Interviewer: The target is the flagellar protein FliJ from Bacillaceae: MAYEFRLSKIMAIKSNEKDELLSQYNQSLQQFETAGEKLYKKLKEKETLIEQHTGKMKQGLSILEITSFQQFLTSAERVIERLQQEVMFARQQMNLKKLKLEEKNIEVKKYEKLKKRDYDSYITAEKQLEAKQMDELSLQQYMLHRN

The starting minibinder is: SDEHARALLLFMLQANKVQKFLSKKQAKKVEKLANEAQAHLKKNGHLTPKQMKEIKKLFGKLKKIEKKAQ

Predicted complex (target, then binder):
């Protein structure tokens, strides 16, 4: 007789929920990485322009060049602040999804443990039944040969 | 400070890159430092020297983990 785990349908449901949470977590990882790359790029752009401006100061700058640089800095700082908020939010979402996935994984592992215990009990019961059937066959053979 | 913001960002990105190779203890240490540093930077505009030192130290360890995993 083939082994069947009575809670297999609920275990499958929990496993599917885990897979969905894993997908959501992987998506949040990419969202965090994308946000981080945007911020890094903008920080690097600001750094580069500051270095170029500093170099030109030794040669003398027009009032227009000074004004344009200040406008760029103000704009870059506003974009950087927005991207910092975006990175913070993305990281918080990633951490939340990780916690939800971990909680679901613990639940799935509980069902896996129950299945293992149930299977071990089934195997033990099957071995006991086989031994009993062999004893019964041996007794029947003995009885047949007495006459 | 842009320098501090960039250092923290690079630390967080590196930690994310190698997260599946981190022990549970290492991951907890990384998350605590990242959370505390991020909050401090938002409030004060800079990180403390202690925070910067720890970020640089742990970033180096994360780089070694990445190299070993390849």
């Amino acid at each position: 007789m083939a082994y069947e785990f009575r809670l297999s349908k609920i275990m499958a449901i929990k496993s599917n929920e885990k897979d969905e949470l894993l997908s959501q977590y992987n998506q949040s990882l990419q969202q965090f990485e994308t946000a981080g790359e945007k911020l890094y790029k903008k920080l690097k752009e600001k750094e580069t322009l500051i270095e170029q401006h500093t170099g030109k100061m030794k040669q003398g700058l027009s009032i227009l060049e000074i004004t344009s640089f200040q406008q760029f800095l103000t704009s870059a700082e506003r974009v950087i602040e927005r991207l910092q908020q975006e990175v913070m939010f993305a990281r918080q979402q990633m951490n939340l999804k990780k916690l939800k996935l971990e909680e679901k994984n613990i639940e799935v592992k509980k069902y896996e443990k129950l299945k293992k215990r149930d299977y071990d009990s089934y195997i033990t019961a099957e071995k006991q039944l086989e031994a009993k059937q062999m004893d019964e066959l041996s007794l029947q053979q003995y009885m047949l040969h007495r006459n | 400070s842009d320098e501090h913001a960039r250092a923290l960002l690079l630390f967080m990105l590196q930690a994310n890159k190698v997260q599946k190779f981190l022990s549970k203890k290492q991951a907890k240490k990384v998350e605590k430092l990242a959370n505390e540093a991020q909050a401090h930077l938002k409030k004060n505009g800079h990180l403390t020297p202690k925070q910067m030192k720890e970020i640089k130290k742990l970033f180096g360890k994360l780089k070694k983990i990445e190299k070993k995993a390849q």

Designer: Every structure and outcome here is computed, and none has been confirmed by experiment.

Interviewer: The first trial is Asn35 to Glu, in the binder's second helix, where Asn35 hydrogen-bonds to the target's Arg91. How would you describe the impact on binding?

Designer: Negative, most likely. The prediction no longer places the binder with confidence. Glutamate's charge should suit arginine, so its extra length may be the difficulty.

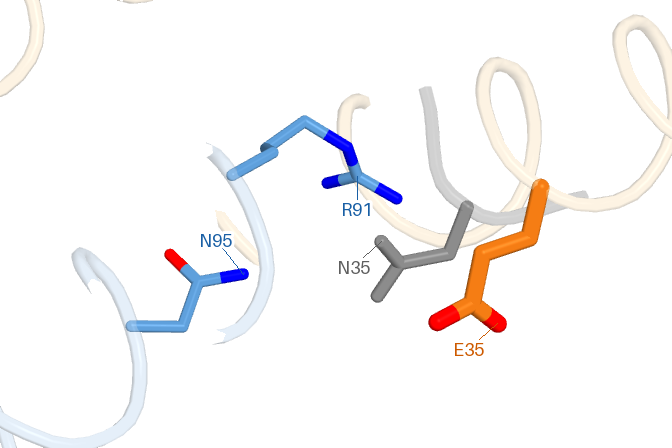
Asn35 to Glu near Arg91 and Asn95, with the old side chain gray, the new one orange and target residues blue. Dashes in these pictures mark polar contacts in a single prediction; the text follows the consensus of the predictions, so the two can differ.

Interviewer: In the binder's first helix, Leu10 rests against the target's Tyr40. What does Leu10 to Tyr do to binding?

Designer: It weakens predicted binding greatly, and no reliable arrangement emerges. A rigid ring with a polar tip may fit poorly where leucine lies.

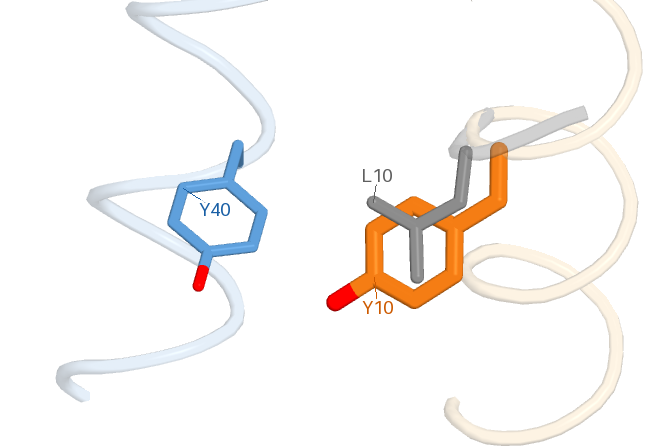
Leu10 to Tyr beside the target's Tyr40.

Interviewer: Leu13, a turn along, grazes the target's Phe32, Glu33 and Gly36. Describe how the Leu13 to Met variant binds compared with the running best.

Designer: It probably binds more weakly in the model. Met13 lands on another part of the target, against Phe69, Gln70 and Leu73, which suggests that branched leucine helps favor the original site.

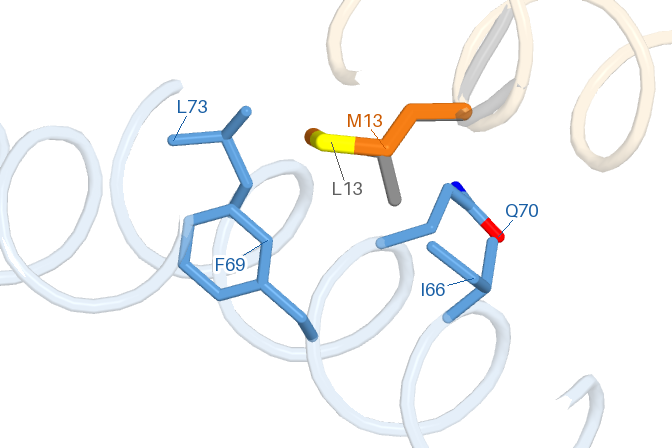
Leu13 to Met near the target's Ile66, Phe69, Gln70 and Leu73, with the old binder laid onto the new pose.

Interviewer: Near the binder's start, Asp2 lies against the target's Lys46 and forms a salt bridge with it. Following Asp2 to Glu, how does the binder compare?

Designer: It is predicted to bind worse, and its placement becomes uncertain. The charge is unchanged, so I suspect the longer side chain fits less well.

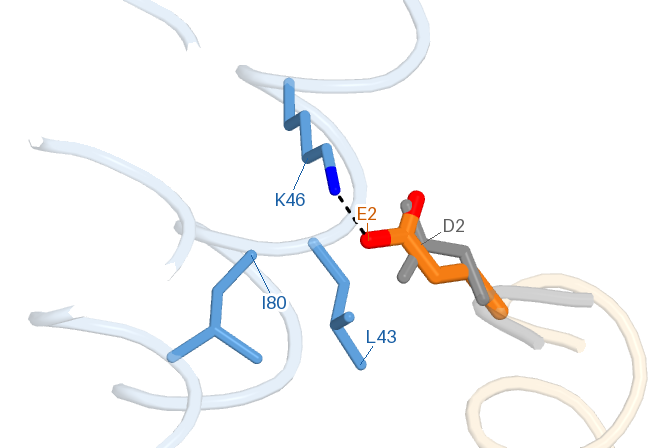
Asp2 to Glu near the target's Leu43, Lys46 and Ile80.

Interviewer: Next come Asn16 to Trp and Ala34 to Trp together. Asn16 touches the target's Phe32, and Ala34 just brushes its Arg91. What is their impact?

Designer: Negative, most likely, with no dependable model of the complex. Such large rings could crowd the interface, though either might be responsible.

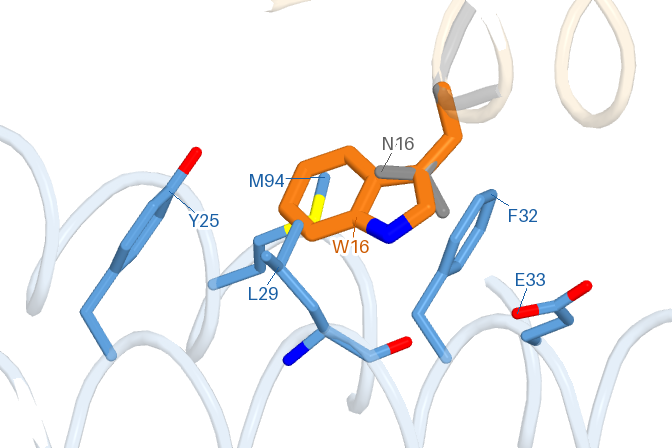
Asn16 to Trp near the target's Tyr25, Leu29, Phe32, Glu33 and Met94, with the variant laid onto the earlier design's pose.

Interviewer: The binder's Arg6 and Leu10 both lean on the target's Tyr40, and Arg6 forms a salt bridge with its Glu47. What do Arg6 to Phe and Leu10 to Met do together?

Designer: They weaken predicted binding and leave the binder's position unresolved. Phenylalanine cannot make that salt bridge, and methionine changes the shape offered to Tyr40, but I can't separate their effects.

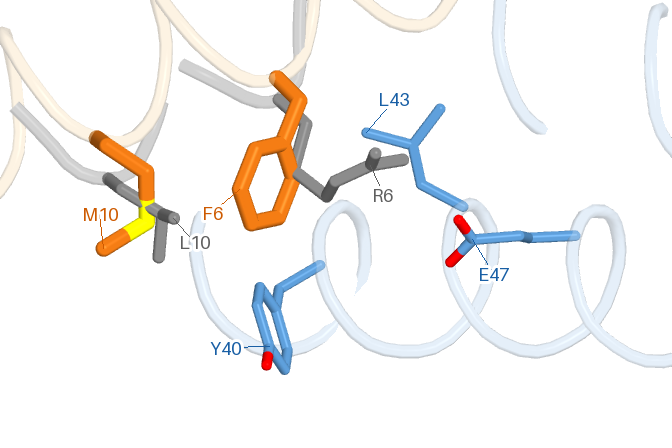
Arg6 to Phe and Leu10 to Met near the target's Tyr40, Leu43 and Glu47.

Interviewer: Ala5, in the first helix, makes only glancing contact with the target's Gln84. Describe how the Ala5 to Gly variant binds.

Designer: More weakly than the running best, by prediction. Gly5 has no lasting contact, and the binder moves, bringing its Met12 against the target's Arg91 and its Gln19 against Leu29. Glycine's flexibility may loosen the helix.

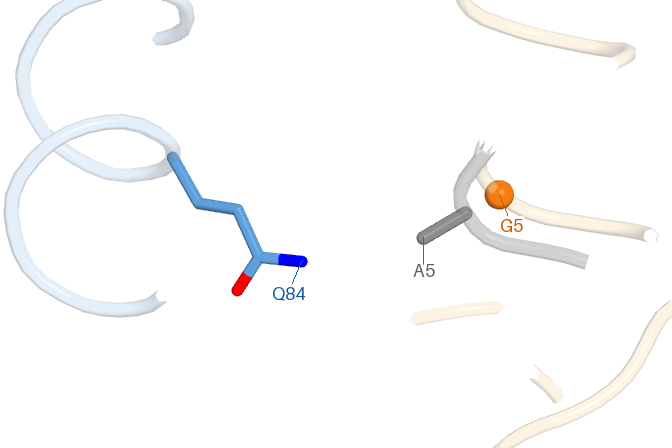
Ala5 to Gly beside the target's Gln84.

Interviewer: In the second helix, Gln38 sits against the target's Met88. Following Gln38 to Met, how does the binder compare?

Designer: It is predicted to bind far better and becomes the running best. The binder repositions, with Met38 lying along the target's Arg91 and Gln19 meeting its Leu29. Methionine may suit the nonpolar stem of arginine, though the repositioning could matter as much.

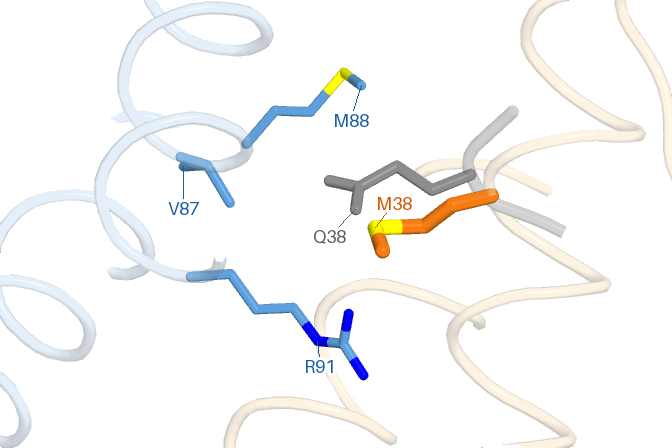
Gln38 to Met near the target's Val87, Met88 and Arg91.

Interviewer: In this design, Glu31 only skims the target's Arg91 and Asn95, and Ala34 skims Arg91. How would you describe the impact of Glu31 to Ser with Ala34 to Leu?

Designer: Strongly negative, most likely, and the model cannot settle on a complex. Both variants that enlarge Ala34 have lost ground, hinting at limited room, but each carries another replacement.

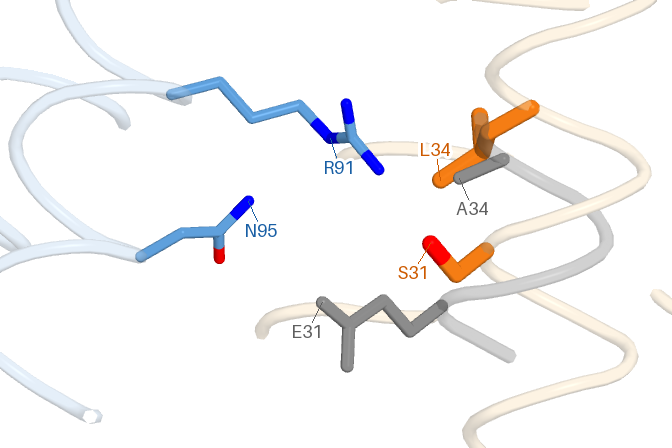
Glu31 to Ser and Ala34 to Leu near the target's Arg91 and Asn95.

Interviewer: Back to Asp2, still lying against the target's Lys46 in a salt bridge. What does Asp2 to Asn do?

Designer: It strengthens predicted binding and joins Met38 in the running best. Asn2 nestles against the target's Leu43, Lys46 and Glu47, hydrogen-bonding to Glu47 and the backbone of Leu43. The binder's Ala5 now meets Leu43 and its Leu13 meets Phe32, while Gln19 leaves Leu29. Asparagine keeps aspartate's size but can donate hydrogen bonds, which plausibly makes up for the salt bridge.

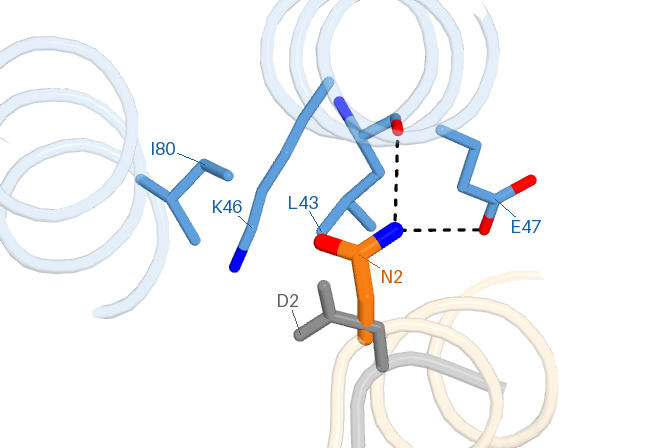
Asp2 to Asn near the target's Leu43, Lys46, Glu47 and Ile80.

Interviewer: Now Asn16 to Ala with Glu31 to Asp. Asn16 touches the target's Phe32 and Met94, while Glu31 here forms a salt bridge with Arg91 and a hydrogen bond with Asn95. Describe how this variant binds.

Designer: It binds more tightly in the prediction, so both replacements are carried forward. Ala16 keeps the same neighbors, and Asp31 forms salt bridges with the target's Arg91 and Lys98. The binder's Leu13 gains contact with Glu33, while its Gln19 loses a hydrogen bond to Tyr25. Alanine may suit the nonpolar patch and aspartate the positive one, but neither earns the credit alone.

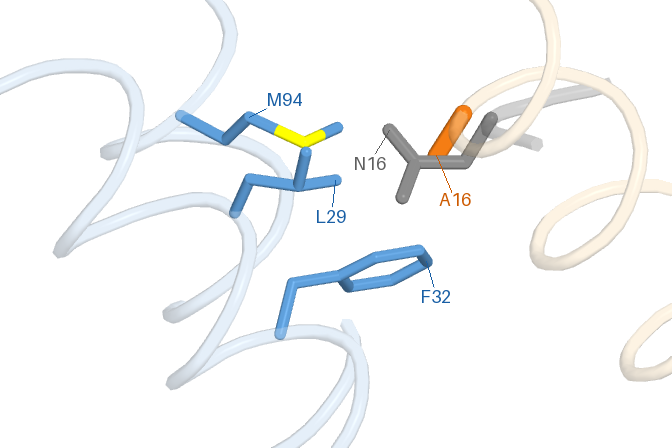
Asn16 to Ala near the target's Leu29, Phe32 and Met94.

Interviewer: Asp31 holds those salt bridges, and Leu41, further along the second helix, hardly reaches the target's Gln84. Following Asp31 to Gly with Leu41 to Ala, how does the binder compare?

Designer: It is expected to bind comparably, and the running best stands. Gly31 only brushes Arg91, Ala41 has no consistent partner, and the binder's Gln19 regains its hydrogen bond to the target's Tyr25. The salt bridges appear dispensable here, unless other changes offset their loss.

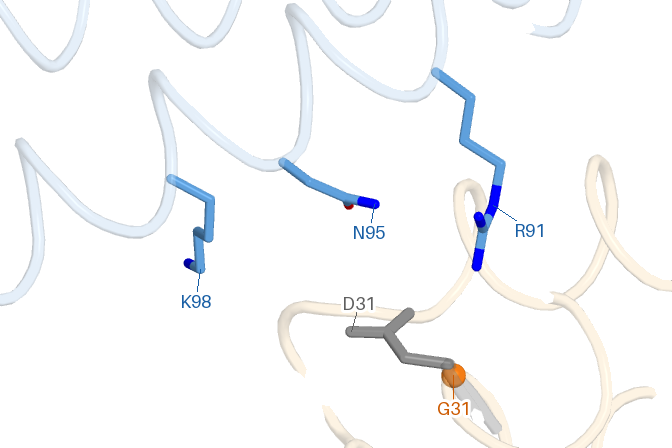
Asp31 to Gly near the target's Arg91, Asn95 and Lys98.

Interviewer: What is the impact of Leu41 to Ser alone, starting from that same faint contact with Gln84?

Designer: Negligible, most likely. Ser41 makes no persistent contact, so this position seems peripheral to the interface.

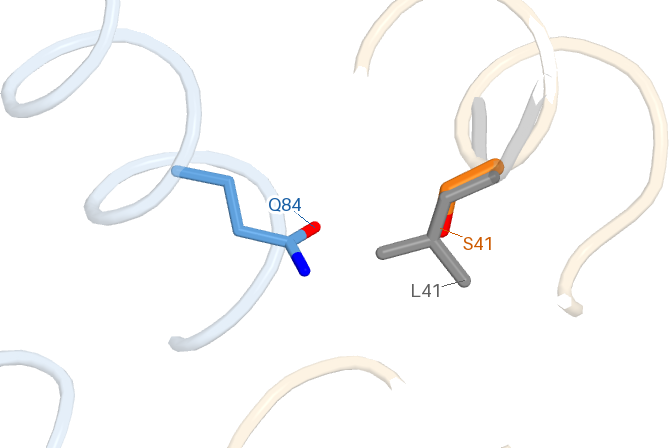
Leu41 to Ser beside the target's Gln84.

Interviewer: The binder's Asn35 still hydrogen-bonds to the target's Arg91. What does Asn35 to Asp do?

Designer: Nothing notable; predicted binding holds steady, and Asn35 stays. Asp35 turns the hydrogen bond into a salt bridge. Given glutamate's result, length may matter more than charge here, although that trial used an earlier design.

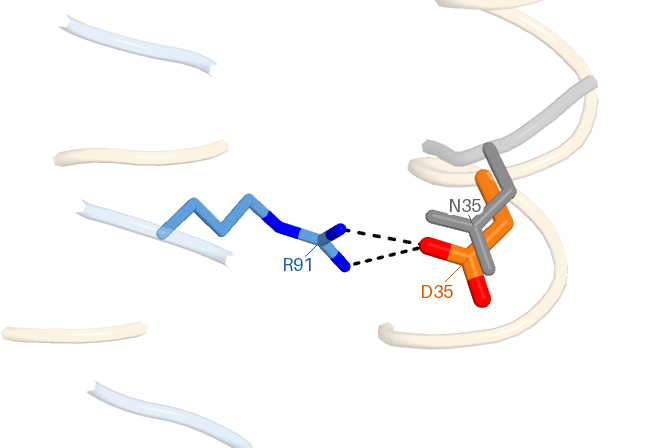
Asn35 to Asp beside the target's Arg91.

Interviewer: Phe21, in the binder's first helix, has no regular contact with the target. Describe how the Phe21 to His variant binds.

Designer: Much as the running best does, by prediction. His21 also stays clear of the target, which is probably why the replacement makes little difference.

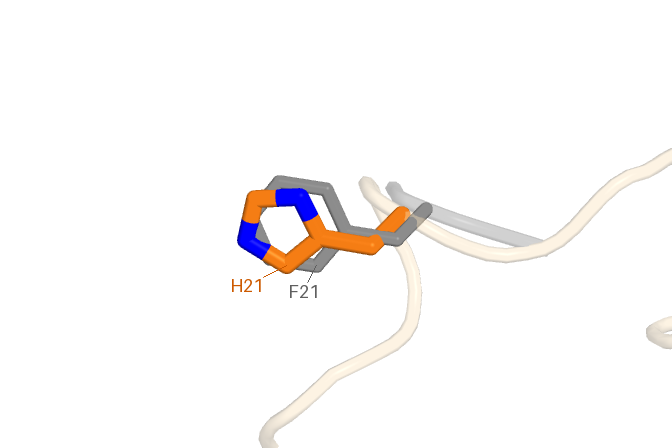
Phe21 to His, with no target residue close enough to be drawn.

Interviewer: Met38 lies along the target's Arg91. Following Met38 to Gln, which restores the original residue, how does the binder compare?

Designer: It is predicted to bind comparably, and Met38 stays. Gln38 returns to the target's Met88, while the binder's Met12 takes up contact with Arg91. Methionine's large earlier benefit thus seems to depend on context. With Asn2, Ala16 and Asp31 present, it may no longer be needed.

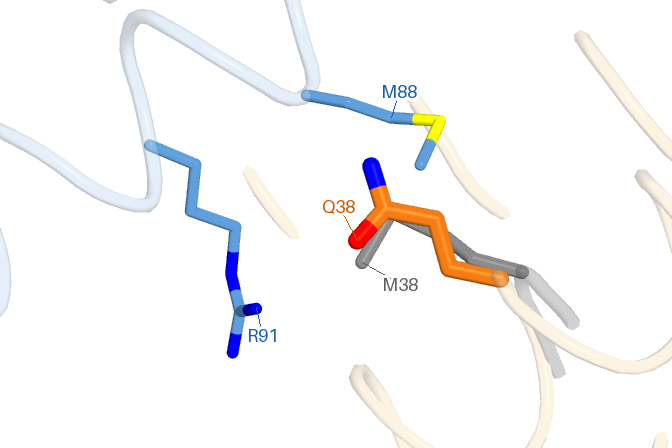
Met38 to Gln near the target's Met88 and Arg91.

Interviewer: Arg6 now touches the target's Tyr40, Lys44 and Glu47, with a salt bridge to Glu47 but its positive charge close to that of Lys44. What is the impact of Arg6 to His?

Designer: Negative, most likely. His6 touches Tyr40 and Leu43 but makes no salt bridge. The binder's Asn2 loses its snug fit against Leu43 and its hydrogen bond to Glu47, and Leu13 parts from Glu33. The cost may come from unsettling these neighboring contacts.

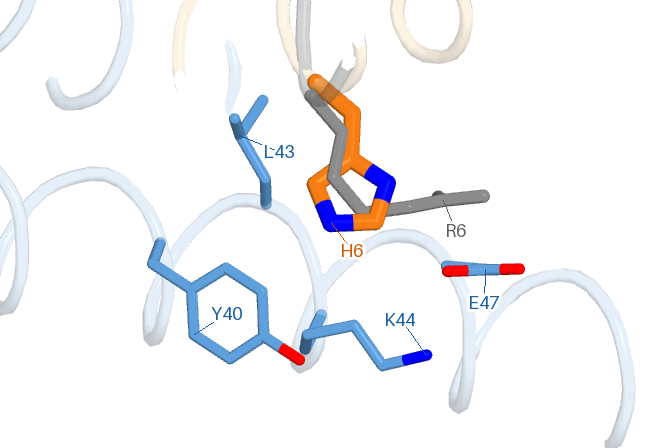
Arg6 to His near the target's Tyr40, Leu43, Lys44 and Glu47.

Interviewer: Arg6 has those same partners, and Asn2 sits against the target's Leu43, Lys46 and Glu47, hydrogen-bonding to Glu47 and the Leu43 backbone. What do Asn2 to Asp and Arg6 to Val do together?

Designer: Nothing notable; modelled binding holds steady. Asp2 touches Leu43 and renews its salt bridge with Lys46, Val6 rests on Tyr40 and Leu43, and the binder's Ala5 loses contact with Leu43. Arginine is apparently not essential. Valine's nonpolar contacts and the loss of repulsion from Lys44 may compensate, but the pair's effects can't be separated.

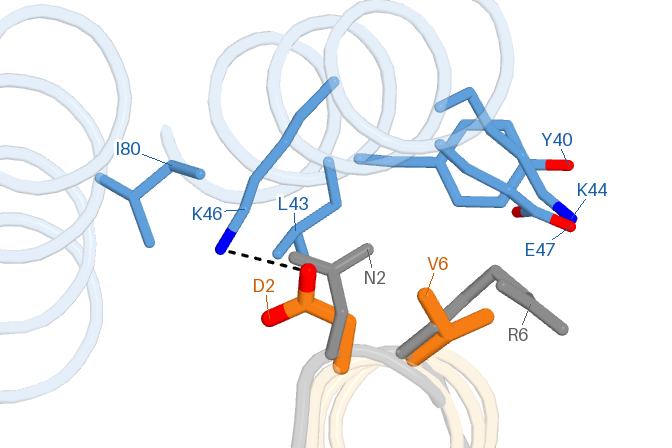
Asn2 to Asp and Arg6 to Val near the target's Tyr40, Leu43, Lys44, Lys46, Glu47 and Ile80.

Interviewer: Which design is best overall?

Designer: The one carrying Asp2 to Asn, Asn16 to Ala, Glu31 to Asp and Gln38 to Met. It has a confidently modelled interface and is predicted to bind far better than the start.

Its sequence is: SNEHARALLLFMLQAAKVQKFLSKKQAKKVDKLANEAMAHLKKNGHLTPKQMKEIKKLFGKLKKIEKKAQ

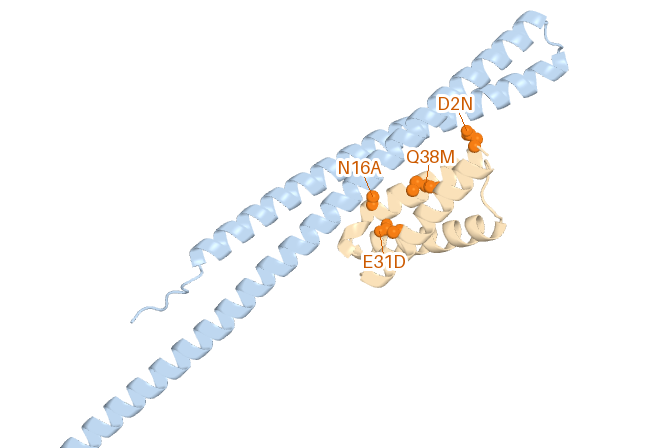
The whole final complex, with the target pale blue, the binder pale orange and side chains that differ from the start as orange spheres.

Interviewer: What does this target want from a binder?

Designer: The predictions favor a first helix that lays nonpolar side chains along the target from Phe32 to Leu43. The binder's Ala5 meets Leu43, Leu9 covers Gly36, Leu39 and Tyr40, Leu10 rests on Tyr40, and Leu13 spans Phe32, Glu33 and Gly36. A small residue at binder position 16 appears to suit Phe32 and Met94. Position 2 favors a short polar side chain, especially asparagine when paired with Arg6 reaching the target's Glu47, though aspartate with Val6 does about as well.

The second helix gathers around the target's Arg91, with short polar Asn or Asp at binder position 35. Asp31 and Met38 fit there too, though neither looks indispensable, and positions 21 and 41 tolerate the replacements tried.

The predictions argue against glutamate at binder positions 2 and 35, glycine at 5, histidine at 6, tyrosine at 10 and probably methionine at 13. Phenylalanine at 6 and bulky residues at 16 or 34 also look risky, though they appear only in paired replacements. Overall, a close fit seems to count for more than added bulk or an extra salt bridge.